Student: Which surface of the target does this nanobody cover?

Tutor: The target is a DUF6957 family protein from Moritella, possibly just one domain of it. The nanobody lies across a helical stretch and the neighbouring strands and loops. All structures and changes in binding here are a computational model's predictions, not observations.

Student: Here are the sequences, each numbered consecutively, without an antibody numbering scheme.

Target: MITEIKDWYIVDVYKDKLFEERIGKVLWGIVIHDEQGRFKTGDYVCTSRLLKISPEKREAYTRTGSSYLLHGSGERVGIAHDDLAIISMGVSPSELDCIKNGFD

Starting nanobody: QVQLVETGGGLVQAGGSLRLSCVASGGISDIVMIGWFRQAPGKERDFVAGIALDGDTIYYQDSVKGRFTISRDNAKNTVYLQMNSLKPEDTAVYYCKAATRDDFRDYNSEHVWGRGTLVTVSS

Modelled complex:
């Protein structure tokens, strides 16, 4: 199964907010095309844990056996494990700092 | 299966207040977070606020900070959104959404949603 995404993030997931121990990686992005039709074009996806990612080959593979093709440029970010649920609900990694920090 | 029901919507004047409730049932031990989203006519759903059900983590969209308060009552399996100082731009259908624990599974818009409750803020 191949899902094509754009505006993607490699998300390093850390055990806690000290950012000392990475416990896994996920991919977050905007769906361009999904071979099985499970995801609509324009929707987000937040993947299961990555087993392999090659930005040079524009490929990623998940623990659950899904394959992703990466279009265009992307970013690499780190989050604490506690924040994984909110990005899984559709908040992008770039939006996360704004919604956590309450800067007024 | 997890089911979510929103209540508390209605018509209110600008500057007024409403309290929304999201009641969860079925499979509720799997829920790790409940969030509120809203959809104004002709727009996509936007995040409003979220709360972890077993910790202190709370999230707010910038436009609602200081005006909206999210809270929970685990005994009632209910998450509340207290909306104060309402503005016409807060007019939307408000939905709650649940994130469930399933260690890094793929997620998208197919998560568990409620049916929505309409909030209309008149000027």
């Amino acid at each position: 199964m191949i899902t094509e995404i754009k505006d993607w993030y490699i998300v390093d997931v850390y055990k806690d907010k000290l950012f000392e121990e990475r416990i896994g990686k996920v991919l977050w992005g905007i769906v361009i095309h999904d071979e099985q039709g499970r995801f609509k074009t324009g929707d987000y996806v937040c993947t299961s844990r990555l087993l392999k990612i090659s930005p040079e080959k524009r490929e990623a593979y998940t623990r659950t056996g899904s394959s992703y093709l990466l279009h265009g440029s992307g970013e690499r970010v780190g989050i604490a494990h506690d924040d994984l649920a909110i990005i899984s609900m559709g908040v992008s990694p770039s939006e996360l700092d704004c919604i956590k920090n309450g800067f007024d | 299966q997890v089911q979510l029901v929103e209540t508390g919507g209605g018509l209110v004047q600008a500057g007024g207040s409403l309290r929304l409730s999201c009641v969860a049932s079925g499979g509720i031990s799997d829920i790790v977070m409940i969030g509120w989203f809203r959809q104004a006519p002709g727009k996509e759903r936007d995040f409003v606020a979220g709360i972890a059900l077993d910790g202190d983590t709370i999230y707010y969209q910038d436009s609602v900070k200081g005006r909206f308060t999210i809270s929970r009552d685990n005994a009632k399996n209910t998450v509340y959104l207290q909306m104060n100082s309402l503005k016409p731009e807060d007019t939307a259908v408000y939905y709650c959404k649940a994130a469930t624990r399933d260690d890094f599974r793929d997620y998208n818009s197919e998560h568990v949603w409620g049916r929505g409750t309409l909030v209309t803020v008149s000027s």

What does Ala99Asn, in the binder's CDR3, do?

Tutor: It is predicted to be neutral. Like alanine, asparagine rests against the target's Met89, and it adds a hydrogen bond to the backbone of target Ala85. That bond may only repay the cost of taking an amide out of water. The starting design remains the current lead.

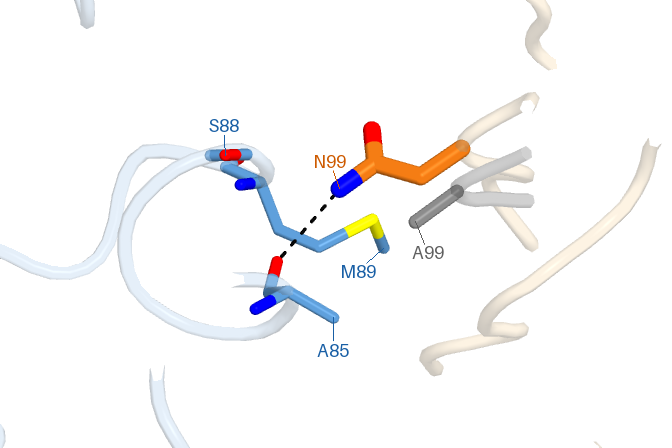
Ala99Asn near target Ala85, Ser88 and Met89, with the old side chain gray, the new one orange and target residues blue. Only one of the repeated predictions is pictured each time, with dashes for its possible hydrogen bonds; the text follows the consensus of the predictions, so the two can differ.

Student: What about Gly35Val/Tyr59Ile, in CDR1 and CDR2?

Tutor: This variant is predicted to diminish binding sharply, and no reliable complex emerges. Gly35 grazes the target's Met89, while Tyr59 hydrogen-bonds to target Asp83 and lies against Ile86, Leu96, Ile99 and Lys100. Valine may crowd the interface and isoleucine cannot make that bond, but either could be responsible.

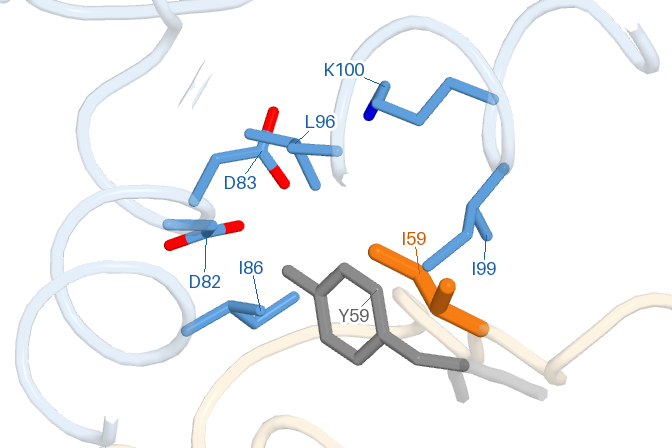
Tyr59Ile with target Asp83, Ile86, Leu96, Ile99 and Lys100.

Student: And His111Ile, in CDR3?

Tutor: It is predicted to be harmless. Histidine leans on the target's Ser88, whereas isoleucine finds no lasting partner, so that contact seems to matter little in this design.

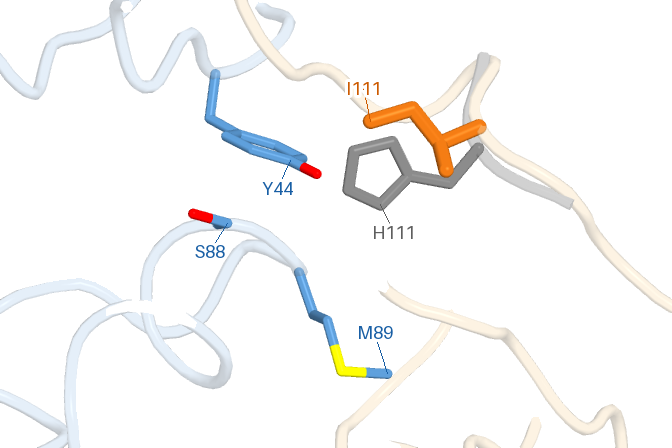
His111Ile beside target Tyr44, Ser88 and Met89.

Student: How does Arg105Lys fare in the same loop?

Tutor: It is expected neither to help nor to hurt. Both side chains are positive, and both only brush the target's Ser48.

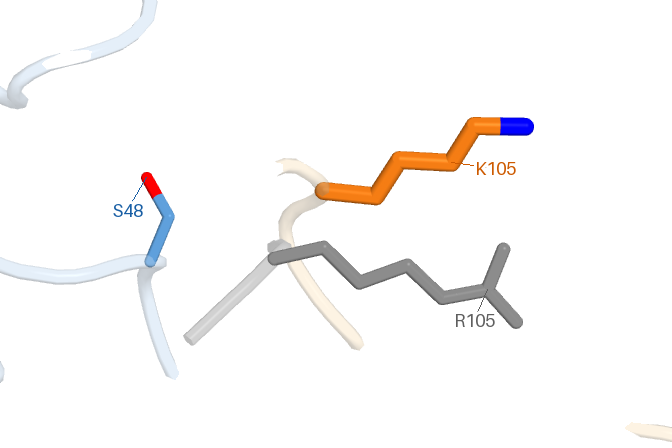
Arg105Lys next to target Ser48.

Student: What happens with Gly35Phe?

Tutor: It is predicted to be severely deleterious, leaving no dependable binding arrangement. Glycine has no side chain, which probably leaves room for the target's Met89. An aromatic ring could block that space or disturb the nanobody itself.

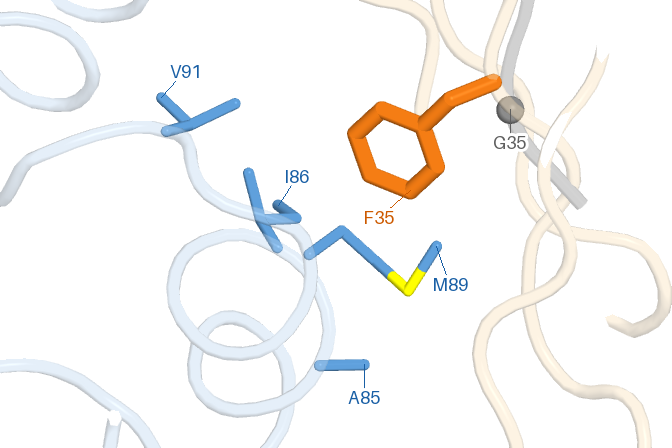
Gly35Phe with target Ala85, Ile86, Met89 and Val91.

Student: What about Tyr107Ser/Ser109Arg, both in CDR3?

Tutor: The pair is predicted to boost binding and becomes the current lead. Ser107 keeps the main-chain hydrogen bond to the target's Cys46 but gives up tyrosine's contact with target Ser88. Position 109 has no steady partner before or after. These contacts don't explain the gain, and neither mutation can be credited alone.

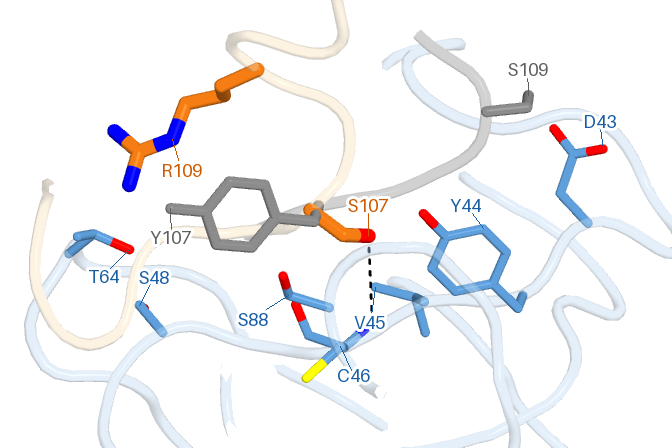
Tyr107Ser/Ser109Arg with target Tyr44, Cys46, Ser48 and Ser88.

Student: On that background, what does Lys97Gln do at the base of CDR3?

Tutor: It is predicted to be neutral, so the lysine stays. Glutamine still touches the target's Met89 but loses lysine's hydrogen bonds to that residue's backbone and to target Tyr44. Those bonds appear dispensable, although binder Asp106 may compensate by trading contact with target Thr47 for a hydrogen bond to Thr64.

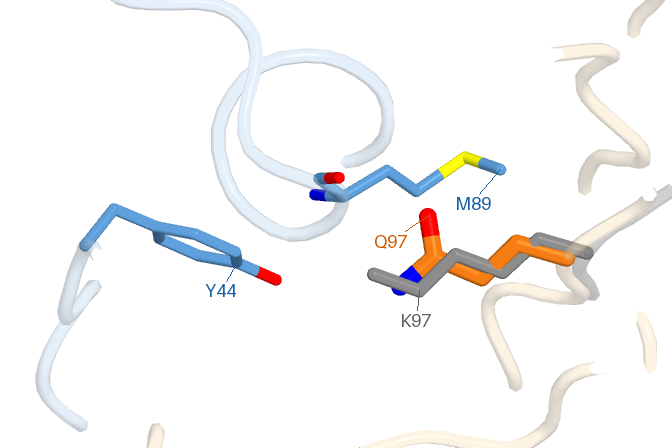
Lys97Gln beside target Tyr44 and Met89.

Student: And Tyr59Leu/Phe104Tyr?

Tutor: That variant is expected to hurt. Leu59 still reaches the target's Ile86 and Ile99, but loses Leu96 and the bond to Asp83. In CDR3, Phe104 nestles among target Val13, Val26, Ser48, Arg49 and Leu84, with a main-chain bond to Arg49, whereas Tyr104 only skims Ser48. The binder's framework Phe47 also loses target Ile86. Any of these losses could contribute.

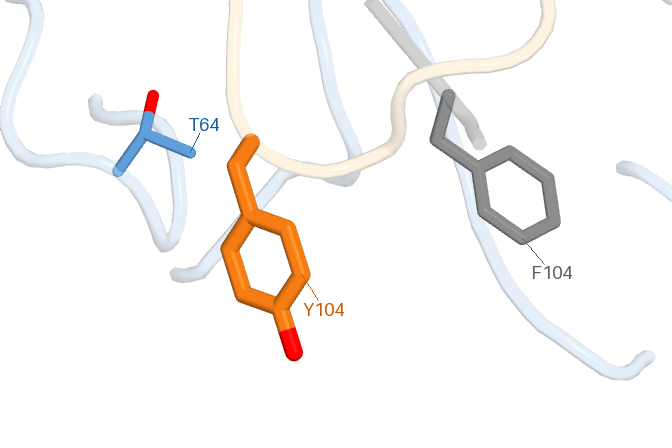
Phe104Tyr near target Thr64, with the old binder laid onto the new pose.

Student: What comes of Ala52Arg/Phe104Ser?

Tutor: It is predicted to be beneficial, and this is now the current lead. In CDR2, Ala52 has no stable contact, but arginine reaches the target's Asp82, lying against it and hydrogen-bonding to its backbone. Ser104 abandons phenylalanine's largely hydrophobic patch and just grazes target Thr64. A positive side chain beside an acidic residue plausibly outweighs that loss, though the two mutations are not separated.

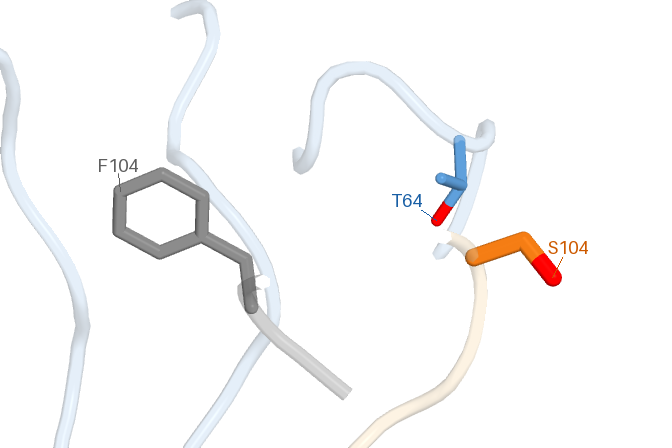
Phe104Ser near target Thr64, with the old binder superimposed on the new pose.

Student: How about Tyr59His/Ser107Val?

Tutor: It is predicted to be very harmful. His59 keeps the bond to the target's Asp83 and contact with Ile86, but loses Leu96 and Ile99. Val107 retains the main-chain bond to target Cys46 and touches Cys46 and Ser88, but lacks a second bond that serine makes to Cys46 in this lead. Tyrosine's hydrophobic reach may matter, though valine could share the blame.

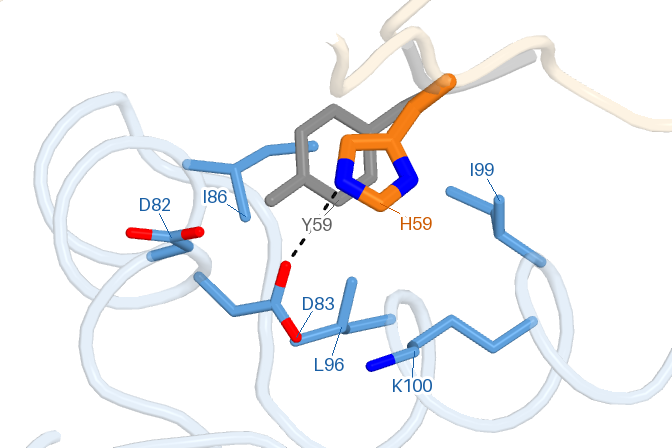
Tyr59His with target Asp83, Ile86, Leu96 and Ile99.

Student: What is the prediction for Gly35Ser?

Tutor: It is predicted to diminish binding. Serine presses more closely on the target's Met89 than glycine does, and binder Asn108 loses contact with target Tyr44. Even a small side chain seems to crowd this spot, so more contact need not mean a better fit.

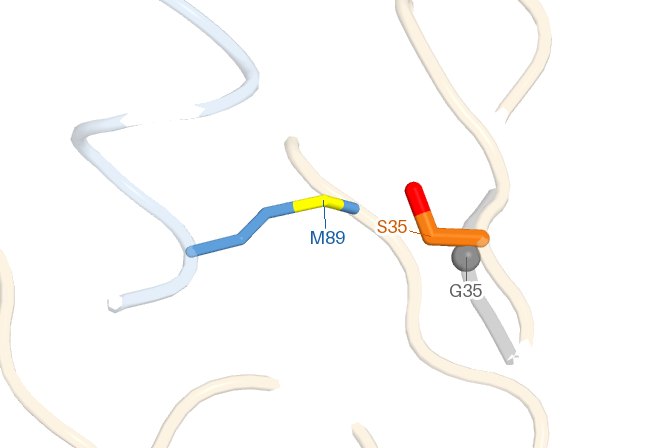
Gly35Ser next to target Met89.

Student: And Thr57His/Lys97Phe?

Tutor: This is expected to hurt badly, and the nanobody docks differently. In CDR2, Thr57 lightly touches the target's Asp82, while histidine has no consistent partner. Lys97 sits against target Met89 and bonds to its backbone, but Phe97 meets target Ile99 instead. Since glutamine is tolerated there, bulk is a likelier problem than lost charge, although His57 may contribute.

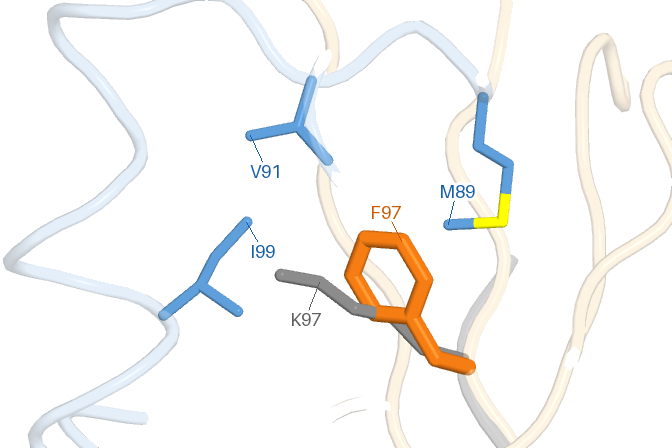
Lys97Phe with target Met89, Val91 and Ile99, the old binder laid onto the new pose.

Student: What does Ser107Asn/His111Ile do?

Tutor: It is predicted to be deleterious. Asn107 keeps only the main-chain bond to the target's Cys46, losing the second bond and contact with Ser88. In this lead, His111 bonds to the backbone of target Ser88 and touches Ser88 and Met89, while isoleucine merely brushes Tyr44 and Ser88. Binder Tyr59 and Tyr60 gain contacts, evidently too little to compensate. His111Ile is harmless in the starting design, but histidine may have more to lose here.

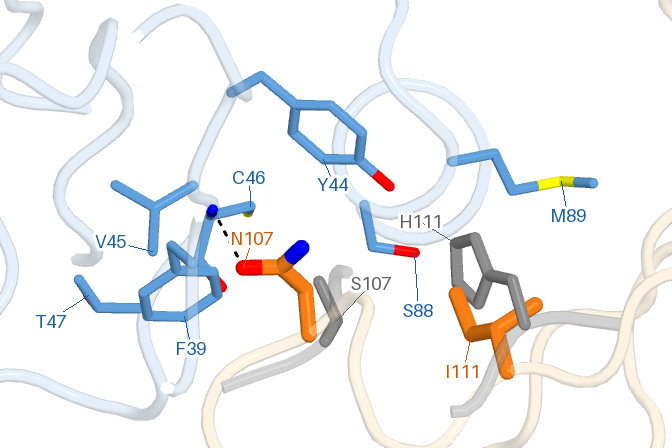
Ser107Asn/His111Ile with target Tyr44, Cys46, Ser88 and Met89.

Student: What about Ser107Phe?

Tutor: It is predicted to boost binding, giving a new current lead. The pose shifts, and position 107 leaves the target's Cys46 and Ser88 to settle among Val13, Ile23, Gly24, Val26, Arg49 and Leu84. That is much the same patch Phe104 occupies in the starting design. Binder Asp102 gains a hydrogen bond to target His81, and Ser104 one to target Arg49, while Asp106 loses target Thr47, Ser48 and Tyr68. Burying a ring among hydrophobic side chains probably pays for the rearrangement.

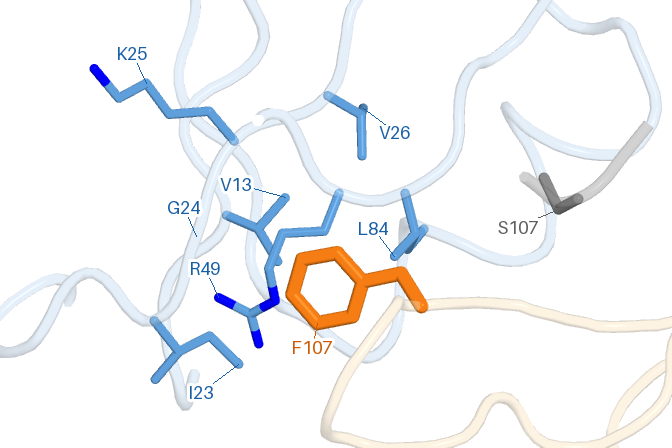
Ser107Phe with target Val13, Ile23, Gly24, Val26, Arg49 and Leu84, the old binder laid onto the new pose.

Student: How does Tyr59Ser/Phe107Asn compare with that?

Tutor: It is predicted to be highly deleterious, with no trustworthy pose. Small polar side chains replace two rings, one by the target's Asp83, Ile86, Leu96 and Ile99, the other in the patch around target Val26 and Leu84. Both hydrophobic anchors are presumably lost, and their shares cannot be told apart.

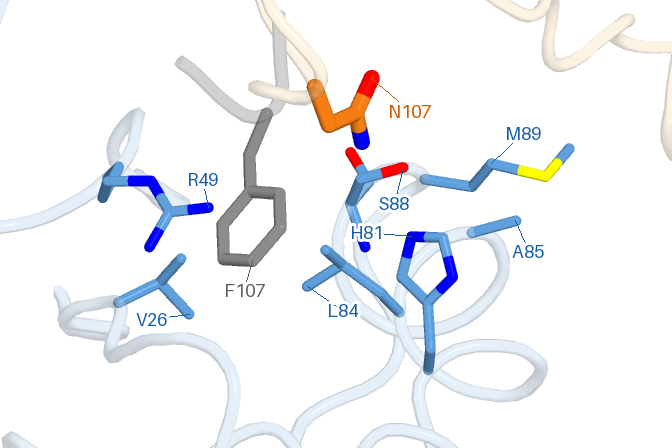
Phe107Asn near target Val26, Arg49 and Leu84, with the variant laid onto the earlier design's pose.

Student: And Gly35Ser/Phe107Gln?

Tutor: It is predicted to diminish binding greatly. Ser35 again presses on the target's Met89. The pose shifts, with Gln107 leaving the hydrophobic patch for target Cys46 and Ser88. Binder Asp106 regains target Thr47 and Ser48, but Arg52 loses its salt bridge to target Asp82, and Asp102 loses target His81. Gly35Ser is already unfavorable alone, and emptying the patch probably adds to the damage.

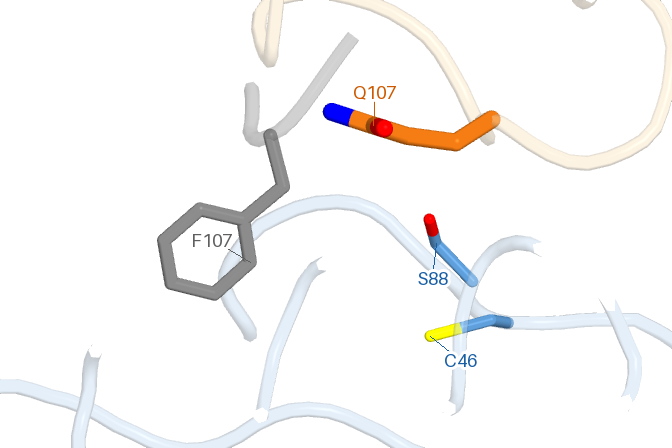
Phe107Gln beside target Cys46 and Ser88, with the old binder laid onto the new pose.

Student: What happens with Thr57Asp/Phe107Leu?

Tutor: It is expected to hurt considerably. Thr57 only skims the target's Lys17 in this lead, whereas aspartate puts a negative charge near target Asp82 and Asp83. Leu107, though hydrophobic, leaves the patch and just grazes target Cys46, Thr47 and Ser48. Binder Arg52's salt bridge and Ser104's bond to target Arg49 also go. Repulsion and the vacated patch are both plausible causes.

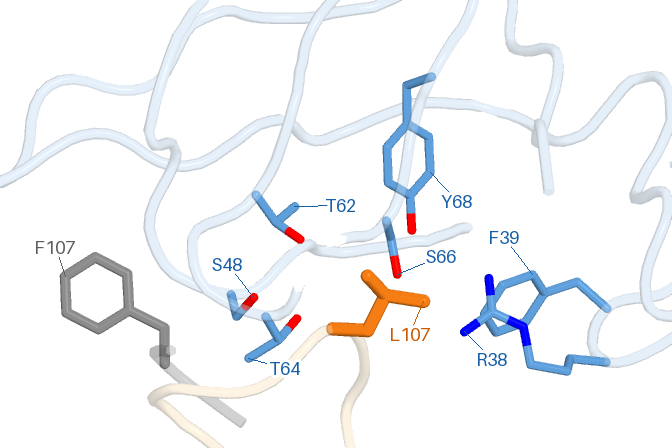
Phe107Leu near target Ser48, Thr64 and Tyr68, with the old binder laid onto the new pose.

Student: What about Met33Phe/Gly35Met, both in CDR1?

Tutor: It is predicted to be extremely harmful, and no credible complex forms. Flexible Met33 fits against the target's Ala85, Ile86 and Met89, the last of which Gly35 just reaches. The added bulk probably overfills this region. Given the other changes at position 35, Gly35Met might suffice, so the effect of Phe33 is uncertain.

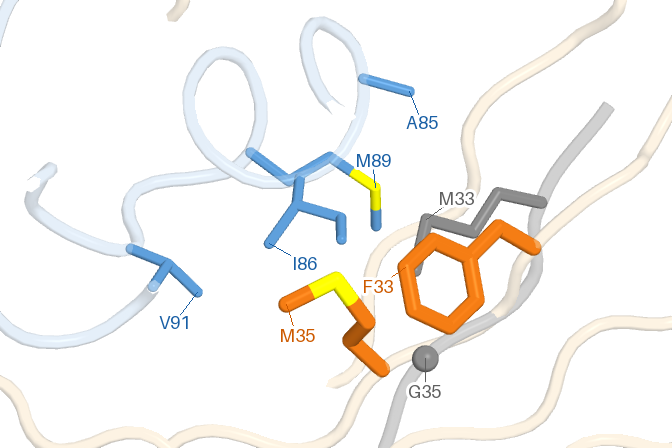
Met33Phe/Gly35Met with target Ala85, Ile86, Met89 and Val91.

Student: Which design is best overall?

Tutor: The current lead, which differs from the start by Ala52Arg/Phe104Ser/Tyr107Phe/Ser109Arg. It is predicted to bind far better, with a confidently modelled interface.

Final nanobody: QVQLVETGGGLVQAGGSLRLSCVASGGISDIVMIGWFRQAPGKERDFVAGIRLDGDTIYYQDSVKGRFTISRDNAKNTVYLQMNSLKPEDTAVYYCKAATRDDSRDFNREHVWGRGTLVTVSS

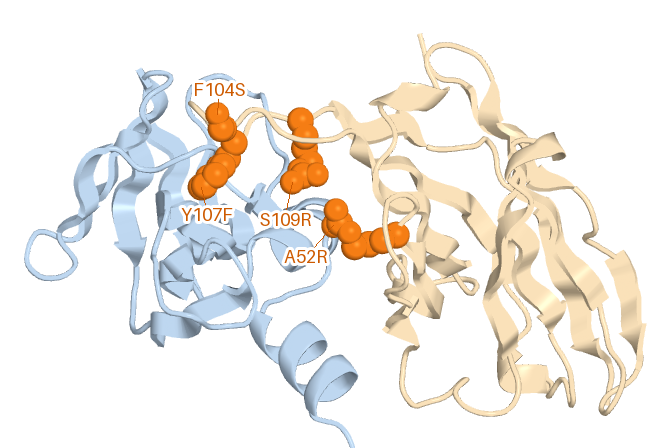
The whole final complex, with the target pale blue, the binder pale orange and side chains that differ from the start as orange spheres.

Student: So what does this target want from a binder?

Tutor: The predictions favor hydrophobic cover over the target's Ile86, Met89 and Ile99, supplied by binder Met33, Phe37, Phe47 and Tyr59, with glycine at 35 leaving room. Tyr59 also bonds to target Asp83, and every variant replacing it fares worse, though each carries a second mutation.

They also favor phenylalanine at binder position 107, in the patch around target Val13, Val26 and Leu84, in a design with serine at 104 and positive Arg52 beside target Asp82. Polar contacts complete the final interface: binder Asp102 with target His81, Asp106 with target Arg49 and Arg63, and His111 with target Ser88. Binder positions 97, 99 and 105 tolerate the modest swaps tried in earlier designs.

The predictions argue against any side chain at binder position 35 and, less cleanly, against a bulky ring at 97, negative charge at 57, and giving up the ring at 59 or 107.